# Tuning an antibody against a DUF433 protein

Our target is a bacterial DUF433 domain-containing protein: MSYQDIITIEPDKRGGKPCIRRMRITVYDVLGWLASGMSYAEILEDFPELTEDDIRACLEFAADREHRLVATVGAA

Our starting binder is an antibody Fv, with heavy and light variable domains: VH: EVQLVQSGAEVKKPGASVKVSCKASGYTFTDYAMHWVRQAPGQGLEWIGGIRPKYGKTKYRRKFQGRVTMTADTSTSTVYMELSSLRSEDTAVYYCTRLLSRTSPDDGDYWGQGTLVTVSS VL: DVQVTQSPSSLSASVGDRVTITCRSSQSTFPFPFDNELSWYLHKPGKAPQLLIYGASERASGVPDRFSGSGSGTDFTLTISSLQPEDFATYYCLQDDLGLFTFGQGTKVEIK

Structure prediction before any mutation:
Amino acid sequence: MSYQDIITIEPDKRGGKPCIRRMRITVYDVLGWLASGMSYAEILEDFPELTEDDIRACLEFAADREHRLVATVGAA
Amino acid sequence: EVQLVQSGAEVKKPGASVKVSCKASGYTFTDYAMHWVRQAPGQGLEWIGGIRPKYGKTKYRRKFQGRVTMTADTSTSTVYMELSSLRSEDTAVYYCTRLLSRTSPDDGDYWGQGTLVTVSS
Amino acid sequence: DVQVTQSPSSLSASVGDRVTITCRSSQSTFPFPFDNELSWYLHKPGKAPQLLIYGASERASGVPDRFSGSGSGTDFTLTISSLQPEDFATYYCLQDDLGLFTFGQGTKVEIK
Repeated sequence: MSYQDIITIEPDKRGGKPCIRRMRITVYDVLGWLASGMSYAEILEDFPELTEDDIRACLEFAADREHRLVATVGAA
Repeated sequence: EVQLVQSGAEVKKPGASVKVSCKASGYTFTDYAMHWVRQAPGQGLEWIGGIRPKYGKTKYRRKFQGRVTMTADTSTSTVYMELSSLRSEDTAVYYCTRLLSRTSPDDGDYWGQGTLVTVSS
Repeated sequence: DVQVTQSPSSLSASVGDRVTITCRSSQSTFPFPFDNELSWYLHKPGKAPQLLIYGASERASGVPDRFSGSGSGTDFTLTISSLQPEDFATYYCLQDDLGLFTFGQGTKVEIK
């Protein structure tokens, strides 16, 4: 399943940040929770609206964006 | 139109319990958390806790742990807050509120009209 | 427990003044300076609180653009660029820490 089916961007929601399925939970919220040491299970306990696929979509979005950013900067 | 309608004012003696209701309408009840906030005379706003009706999941401010119970009846779209072992400092206006949060499907923020609870001997 | 402190506790200002209120959290719910779920409310006696700002900087629907919010991590600011007579109220910040909410103690704004 592609993150493109899960991650949405709406100009007037959370300042246009990428969100999960039109919620107000951003990709950056999820990345921050993971980086702080929360497990998938802990995140899903606090946010039962989410699925494991939603968390994975956030990681996929970030990975793809980072790859594209590196290519763009290097194209001087 | 979203409406949150609370039960009427209560007068209680110290040591008693009070149960305040909040009936929701105008939206899908189970899609949103419901929270309770109070304001004692001359004091600021104080969050008590919240409930996720779809999941039955509750979170309470530590100072209320063991004294507060929040429940939801999805068949009537009603949330209840019960506060036990009442003290005079529990005298306050109690609000139910659909606070805008990370889990909200939209950007609405709605508050009930408030319920005055007076604890006096 | 996250503690949230507002400054100042009260202030007096004239119509047209620029007013700044700060909100400081004892810890961020985020280990990185991306953003926090911090909201600002206006509260007048006898009325329910009214949401002004959410997500630290986003104006709620119908809120005049003289109200703006900024900040991240532990430090947040509400600014009223030109104070109006109807802005006499008590202002609260509200922090959402994974569904555990904490209000600041409030800032009373009095119009001279």

Let's get to know the site. One part is an acidic stretch, E45, D46 and E49, wrapped around the nonpolar F47 and P48. Another is a helix carrying Y28, D29 and W33. Then come basic loops, with R14 and R24. Target residues go without a prefix, while antibody residues take H: for heavy or L: for light, numbered sequentially along each chain.

Every structure and every effect on binding here comes from a computer model's assessment of the interface, with nothing measured. Each candidate is made from the best design so far, the incumbent, and compared with it.

## 1. H:Y55→V and H:T103→K

We begin with H:Y55→V in CDR-H2 and H:T103→K in CDR-H3, and computed binding goes down sharply. In the incumbent, the tyrosine lies against P48 and E49, and the threonine against F47 and E49. The candidate cannot be placed reliably on the target, so we have no new contacts to inspect and cannot say which mutation is responsible.

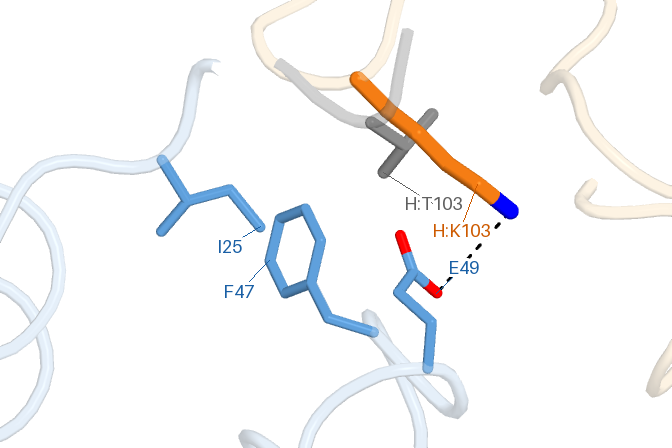
H:T103→K near I25, F47 and E49, with the old side chain in gray, the new one in orange and target residues in blue. Each close-up shows one of several predicted models, with close polar atoms joined by dashes; the text follows the consensus of the predictions, so the two can differ.

## 2. H:K57→N and H:T103→Y

Pairing H:K57→N with H:T103→Y gives a candidate that ranks lower. The original lysine reaches from CDR-H2 to hydrogen-bond with the backbone of E45. Asparagine may be too short for that, and tyrosine may crowd the threonine's place beside F47. Both are guesses, because again no dependable binding arrangement emerges.

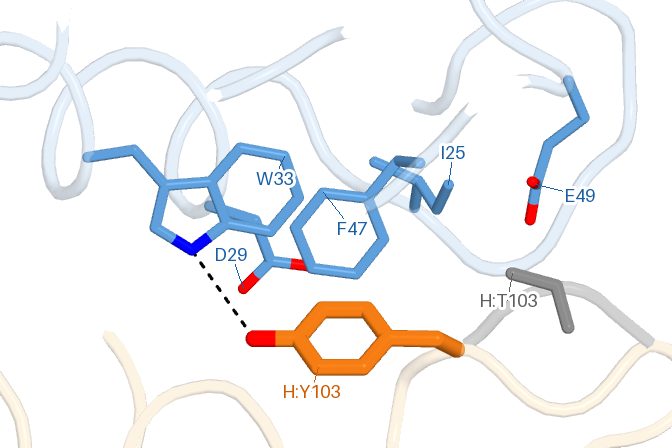
H:T103→Y with target residues I25, D29, W33, F47 and E49.

## 3. H:Y55→W

Now take H:Y55→W alone. Predicted affinity increases. Tryptophan rests on P48 and E49, just as tyrosine does. Proline rings sit well against aromatic faces, so a plausible reading is that the broader ring covers the same patch more fully. We carry this mutation forward.

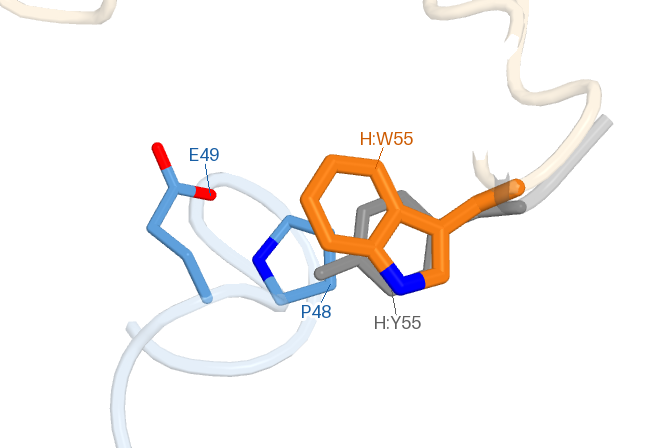
H:Y55→W beside the target's P48 and E49.

## 4. H:R52→L

H:R52→L, also in CDR-H2, is expected to reduce affinity. Arginine forms a salt bridge with E49, whereas leucine offers a nonpolar contact with P48. H:K57 also settles against E45, but these gains apparently fail to pay for the lost charge pair.

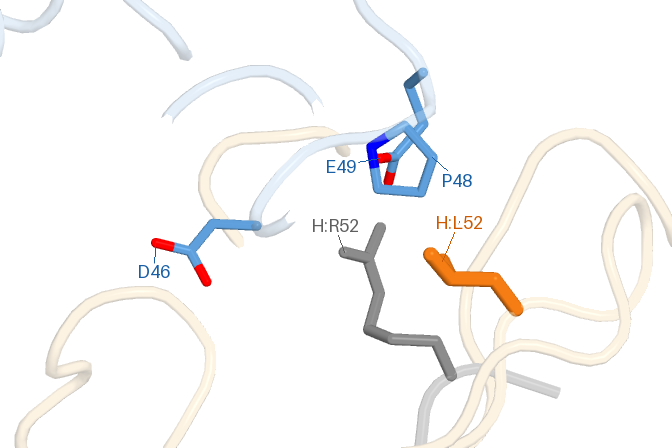
H:R52→L with the target's D46, P48 and E49.

## 5. H:R52→D and H:W55→F

Together, H:R52→D and H:W55→F are predicted to destabilize the complex severely. The candidate's position is too uncertain to read contacts from, so we reason from the incumbent. Aspartate would put a negative charge where arginine pairs with E49, and phenylalanine would shrink the ring over P48. Either could contribute.

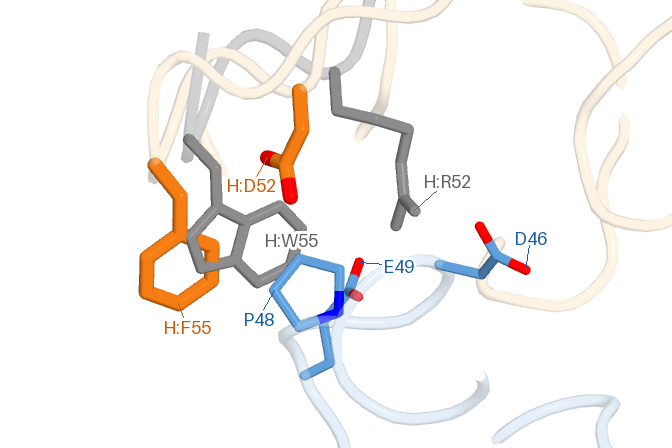
H:R52→D and H:W55→F near target residues D46, P48 and E49.

## 6. H:R102→T

Back in CDR-H3, we have H:R102→T, and computed binding goes down. Arginine pairs with D29 and lies along W33 and F47. Threonine touches I25 and W33 but reaches neither D29 nor F47, and an added contact between H:K57 and E45 does not compensate. Perhaps this small, polar side chain fills the space by the aromatic rings poorly.

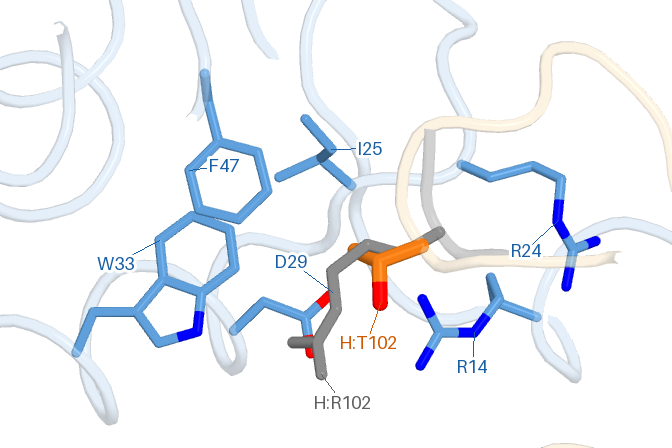
H:R102→T among the target's R14, R24, I25, D29, W33 and F47.

## 7. H:S104→Y

With H:S104→Y, predicted affinity decreases. Serine only grazes R24, while tyrosine leans on E49. In addition, H:R52 meets P48 and L:E37 pairs with R24. But notice the cost: H:R102 loses W33, and H:T103 loses F47. The bulky ring seems to shift CDR-H3 off the target's aromatic surface.

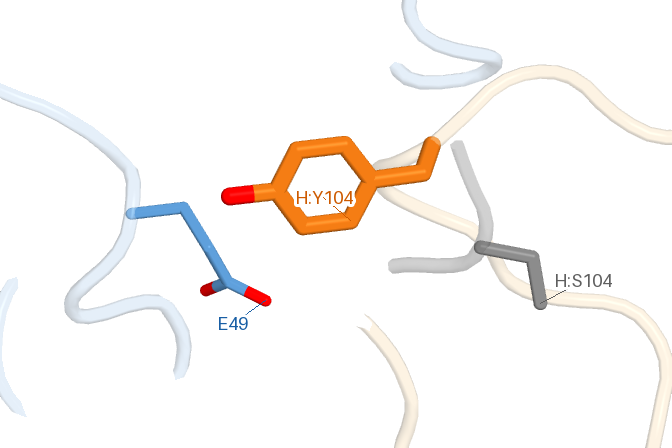
H:S104→Y near the target's E49, with the old binder superimposed on the new pose.

## 8. H:P105→T

One residue along, H:P105→T is expected to enhance affinity greatly. Proline scarcely reaches K13. Threonine makes a hydrogen bond to it involving the backbone, and nestles against R22 and M23. Over in CDR-H2, H:R52 gains a hydrogen bond to the backbone of D46 and closer contact with P48 and E49.

Proline restricts the backbone and lacks an amide hydrogen, so replacing it may let the loop, and with it the wider interface, seat better. This candidate becomes the incumbent.

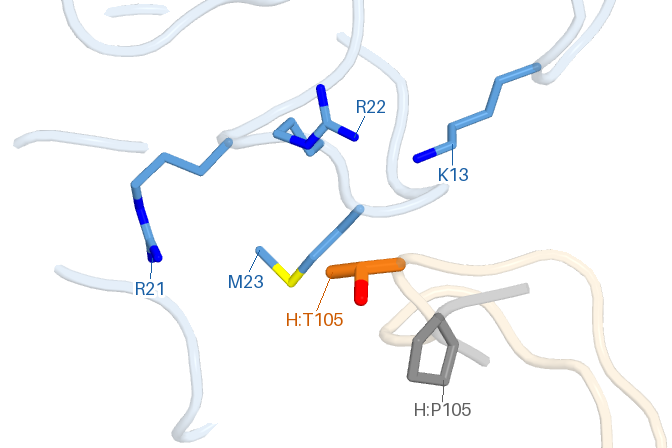
H:P105→T with target residues K13, R21, R22 and M23.

## 9. H:R52→L and H:K59→R

The candidate combining H:R52→L and H:K59→R ranks lower. At H:59, either basic residue forms a salt bridge with D46. Leucine at H:52 stays against P48 and E49, but gives up the salt bridge to E49 and the bond to the D46 backbone. Meanwhile H:T103 trades its F47 contact for a hydrogen bond to E49. Candidate 4 makes leucine the likelier cause, though H:K59→R is not tested separately.

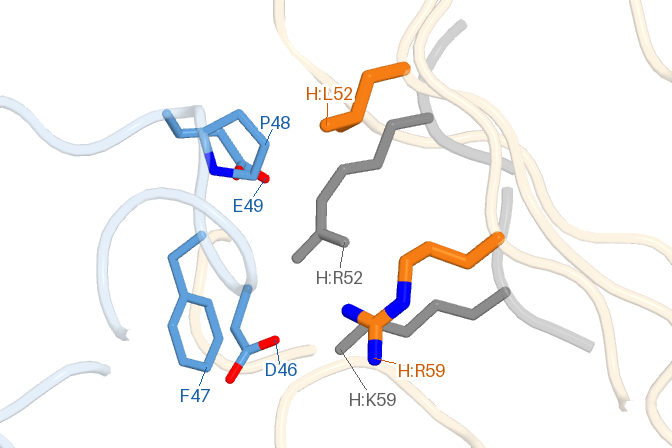
H:R52→L and H:K59→R beside the target's D46, F47, P48 and E49.

## 10. H:D109→E

H:D109→E leaves computed binding essentially unchanged. Neither acid holds a lasting contact with the target from this part of CDR-H3, so the extra length presumably has little to act on. The incumbent stays.

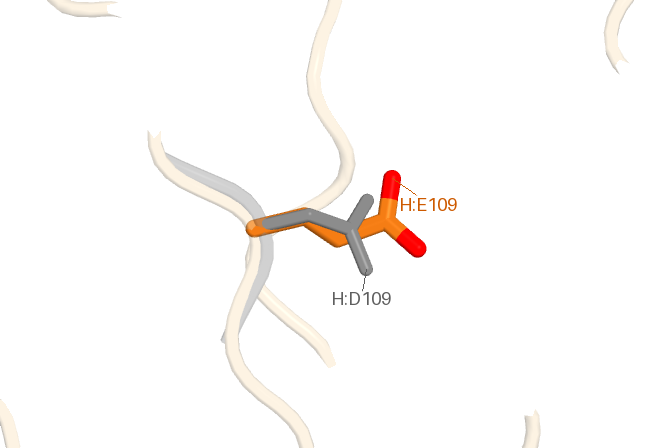
H:D109→E, with no target residue near enough to be drawn.

## 11. L:D35→I

We cross to CDR-L1 for L:D35→I, and predicted affinity holds about level. In the incumbent, this aspartate has no consistent partner. Isoleucine finds G32 and W33, while H:D106 gains a backbone hydrogen bond to R24 and L:Y54 meets R14. These added contacts don't explain the flat result, and we keep the aspartate.

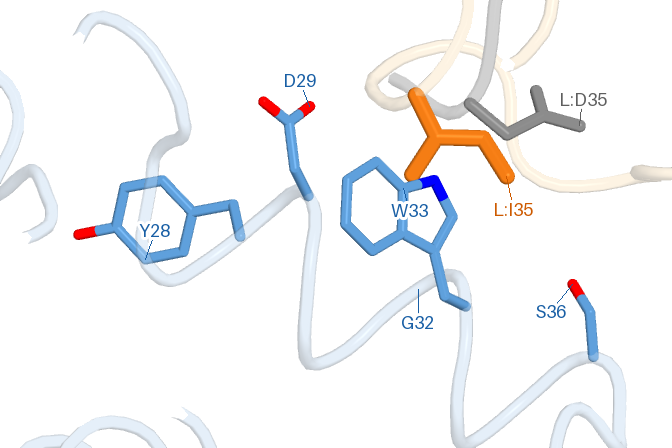
L:D35→I near target residues Y28, D29, G32, W33 and S36.

## 12. H:L100→P and L:L98→H

H:L100→P in CDR-H3 comes with L:L98→H in CDR-L3, and the candidate ranks far lower. Proline loses the heavy-chain leucine's contact with R24. Histidine keeps the light-chain leucine's neighbours, W33, M38 and F47, and adds a hydrogen bond to D46; H:T103 gains one to E49. Proline may distort its loop, or a polar ring may suit that greasy patch poorly. We cannot separate the two.

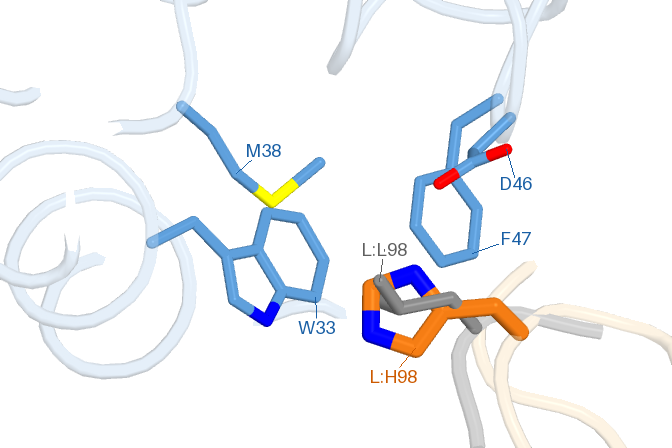
L:L98→H among the target's W33, M38, D46 and F47.

## 13. H:R52→L

Here is H:R52→L alone again, now with H:T105 in place, and it is predicted to destabilize the complex. Leucine still touches P48 and E49, but the salt bridge and the bond to the D46 backbone vanish. A new hydrogen bond from H:T103 to E49 does not make up the difference. This suggests that arginine's charged tip is what matters.

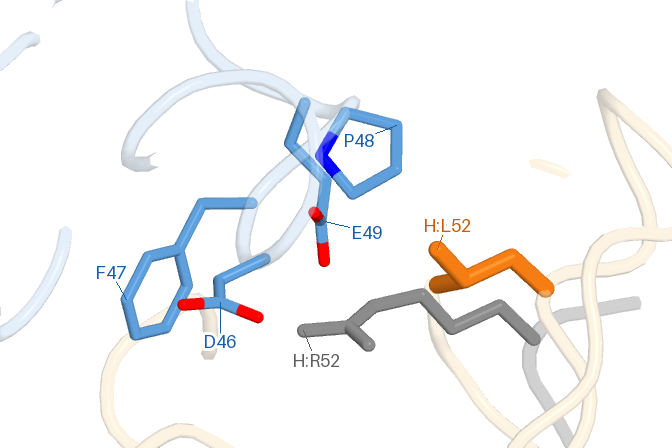
H:R52→L with target residues D46, F47, P48 and E49.

## 14. H:S104→M and H:D106→E

When H:S104→M joins H:D106→E, computed binding goes down steeply. Methionine, like serine, only skims R22, M23 and R24. Glutamate loses the aspartate's faint touch on R24, and H:T103 leaves M23 while gaining a hydrogen bond to E49. Such modest changes don't account for so large a drop, although an altered loop shape is possible.

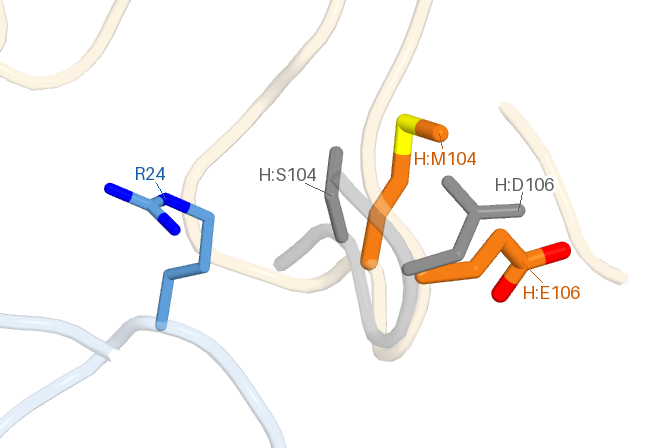
H:S104→M and H:D106→E near the target's R24.

## 15. H:S101→T and H:R102→L

With the adjacent mutations H:S101→T and H:R102→L, computed binding goes up. H:101 merely brushes R24 before and after. Leucine at H:102 preserves the backbone-to-backbone hydrogen bonds with R24 and I25, stays against I25, W33 and F47, and adds packing with R24. The salt bridge to D29 goes, while L:D35 gains one to K17.

Filling this nonpolar space may therefore matter more than pairing with D29, though neither mutation can claim the credit alone. Both pass into the incumbent.

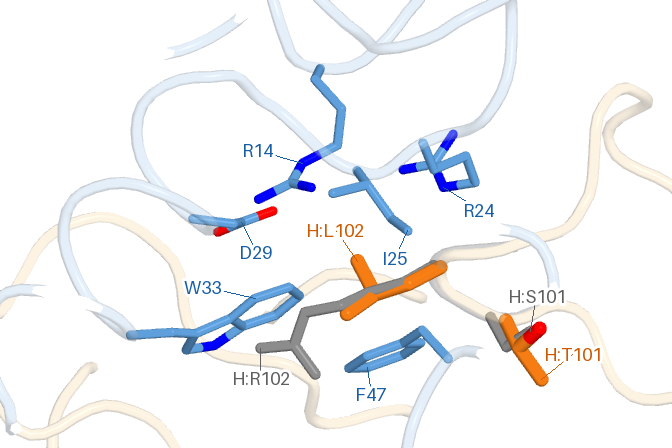
H:R102→L and H:S101→T among the target's R14, R24, I25, D29, W33 and F47.

## 16. H:L100→N and L:F30→L

H:L100→N together with L:F30→L is expected to reduce affinity. Asparagine hardly meets R24, where leucine lies against it. In CDR-L1, the new leucine retains the phenylalanine's contact with W33, but neighbouring L:P31 comes away from S36. Both mutations remove nonpolar surface, and either may be responsible. Neither is kept.

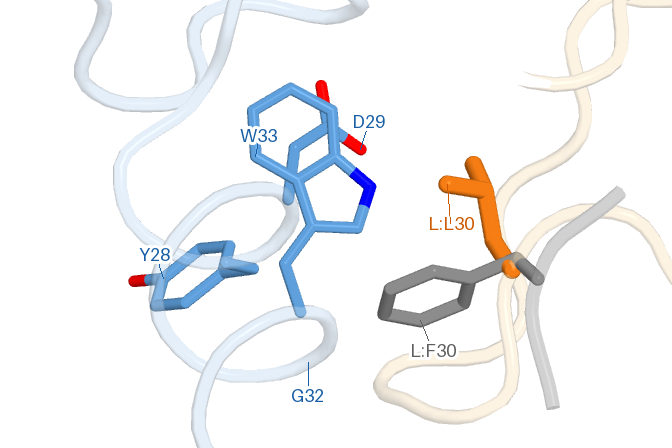
L:F30→L near target residues Y28, D29, G32 and W33.

## The resulting design

The best design is candidate 15, which carries H:Y55→W, H:S101→T, H:R102→L and H:P105→T. It ranks far higher than the start, and its interface is predicted with confidence.

Here is its sequence: VH: EVQLVQSGAEVKKPGASVKVSCKASGYTFTDYAMHWVRQAPGQGLEWIGGIRPKWGKTKYRRKFQGRVTMTADTSTSTVYMELSSLRSEDTAVYYCTRLLTLTSTDDGDYWGQGTLVTVSS VL: DVQVTQSPSSLSASVGDRVTITCRSSQSTFPFPFDNELSWYLHKPGKAPQLLIYGASERASGVPDRFSGSGSGTDFTLTISSLQPEDFATYYCLQDDLGLFTFGQGTKVEIK

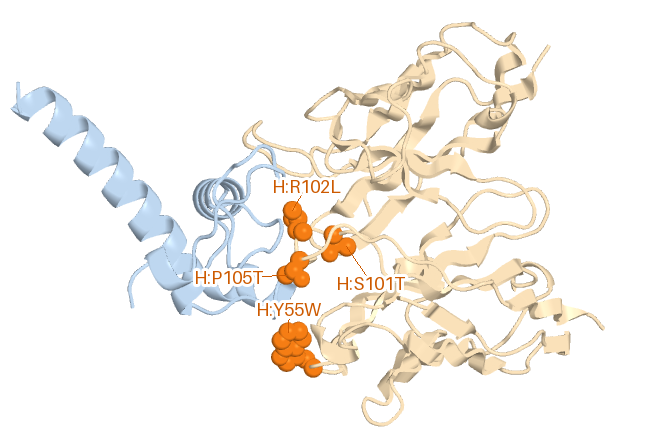
The whole final complex, with the target in pale blue, the binder in pale orange and side chains that differ from the start as orange spheres.

## What this target wants

Along the acidic stretch, the predictions favor positive charge beside a broad aromatic ring. That means arginine at H:52 for E49 and the D46 backbone, and tryptophan at H:55 over P48. Lysines at H:57 and H:59 pair with E45 and D46, though neither is tested alone.

In CDR-H3, they favor a backbone that can hydrogen-bond with K13, R24 and I25. Threonine in place of proline at H:105 gives the largest predicted gain. Leucine at H:102, introduced with threonine at H:101, covers W33 and F47. With less direct support, the predictions also favor keeping H:L100 against R24, H:T103 against F47, and the nonpolar L:F30 and L:L98 around W33.

What should we avoid? The predictions argue against removing the positive charge at H:52, shrinking H:102 to threonine or adding bulk at H:104. The paired mutations also cast doubt on large residues at H:103 and on replacing the leucines at H:100 and L:98. Across the site, they favor new contacts that leave the existing fit of the heavy-chain loops intact.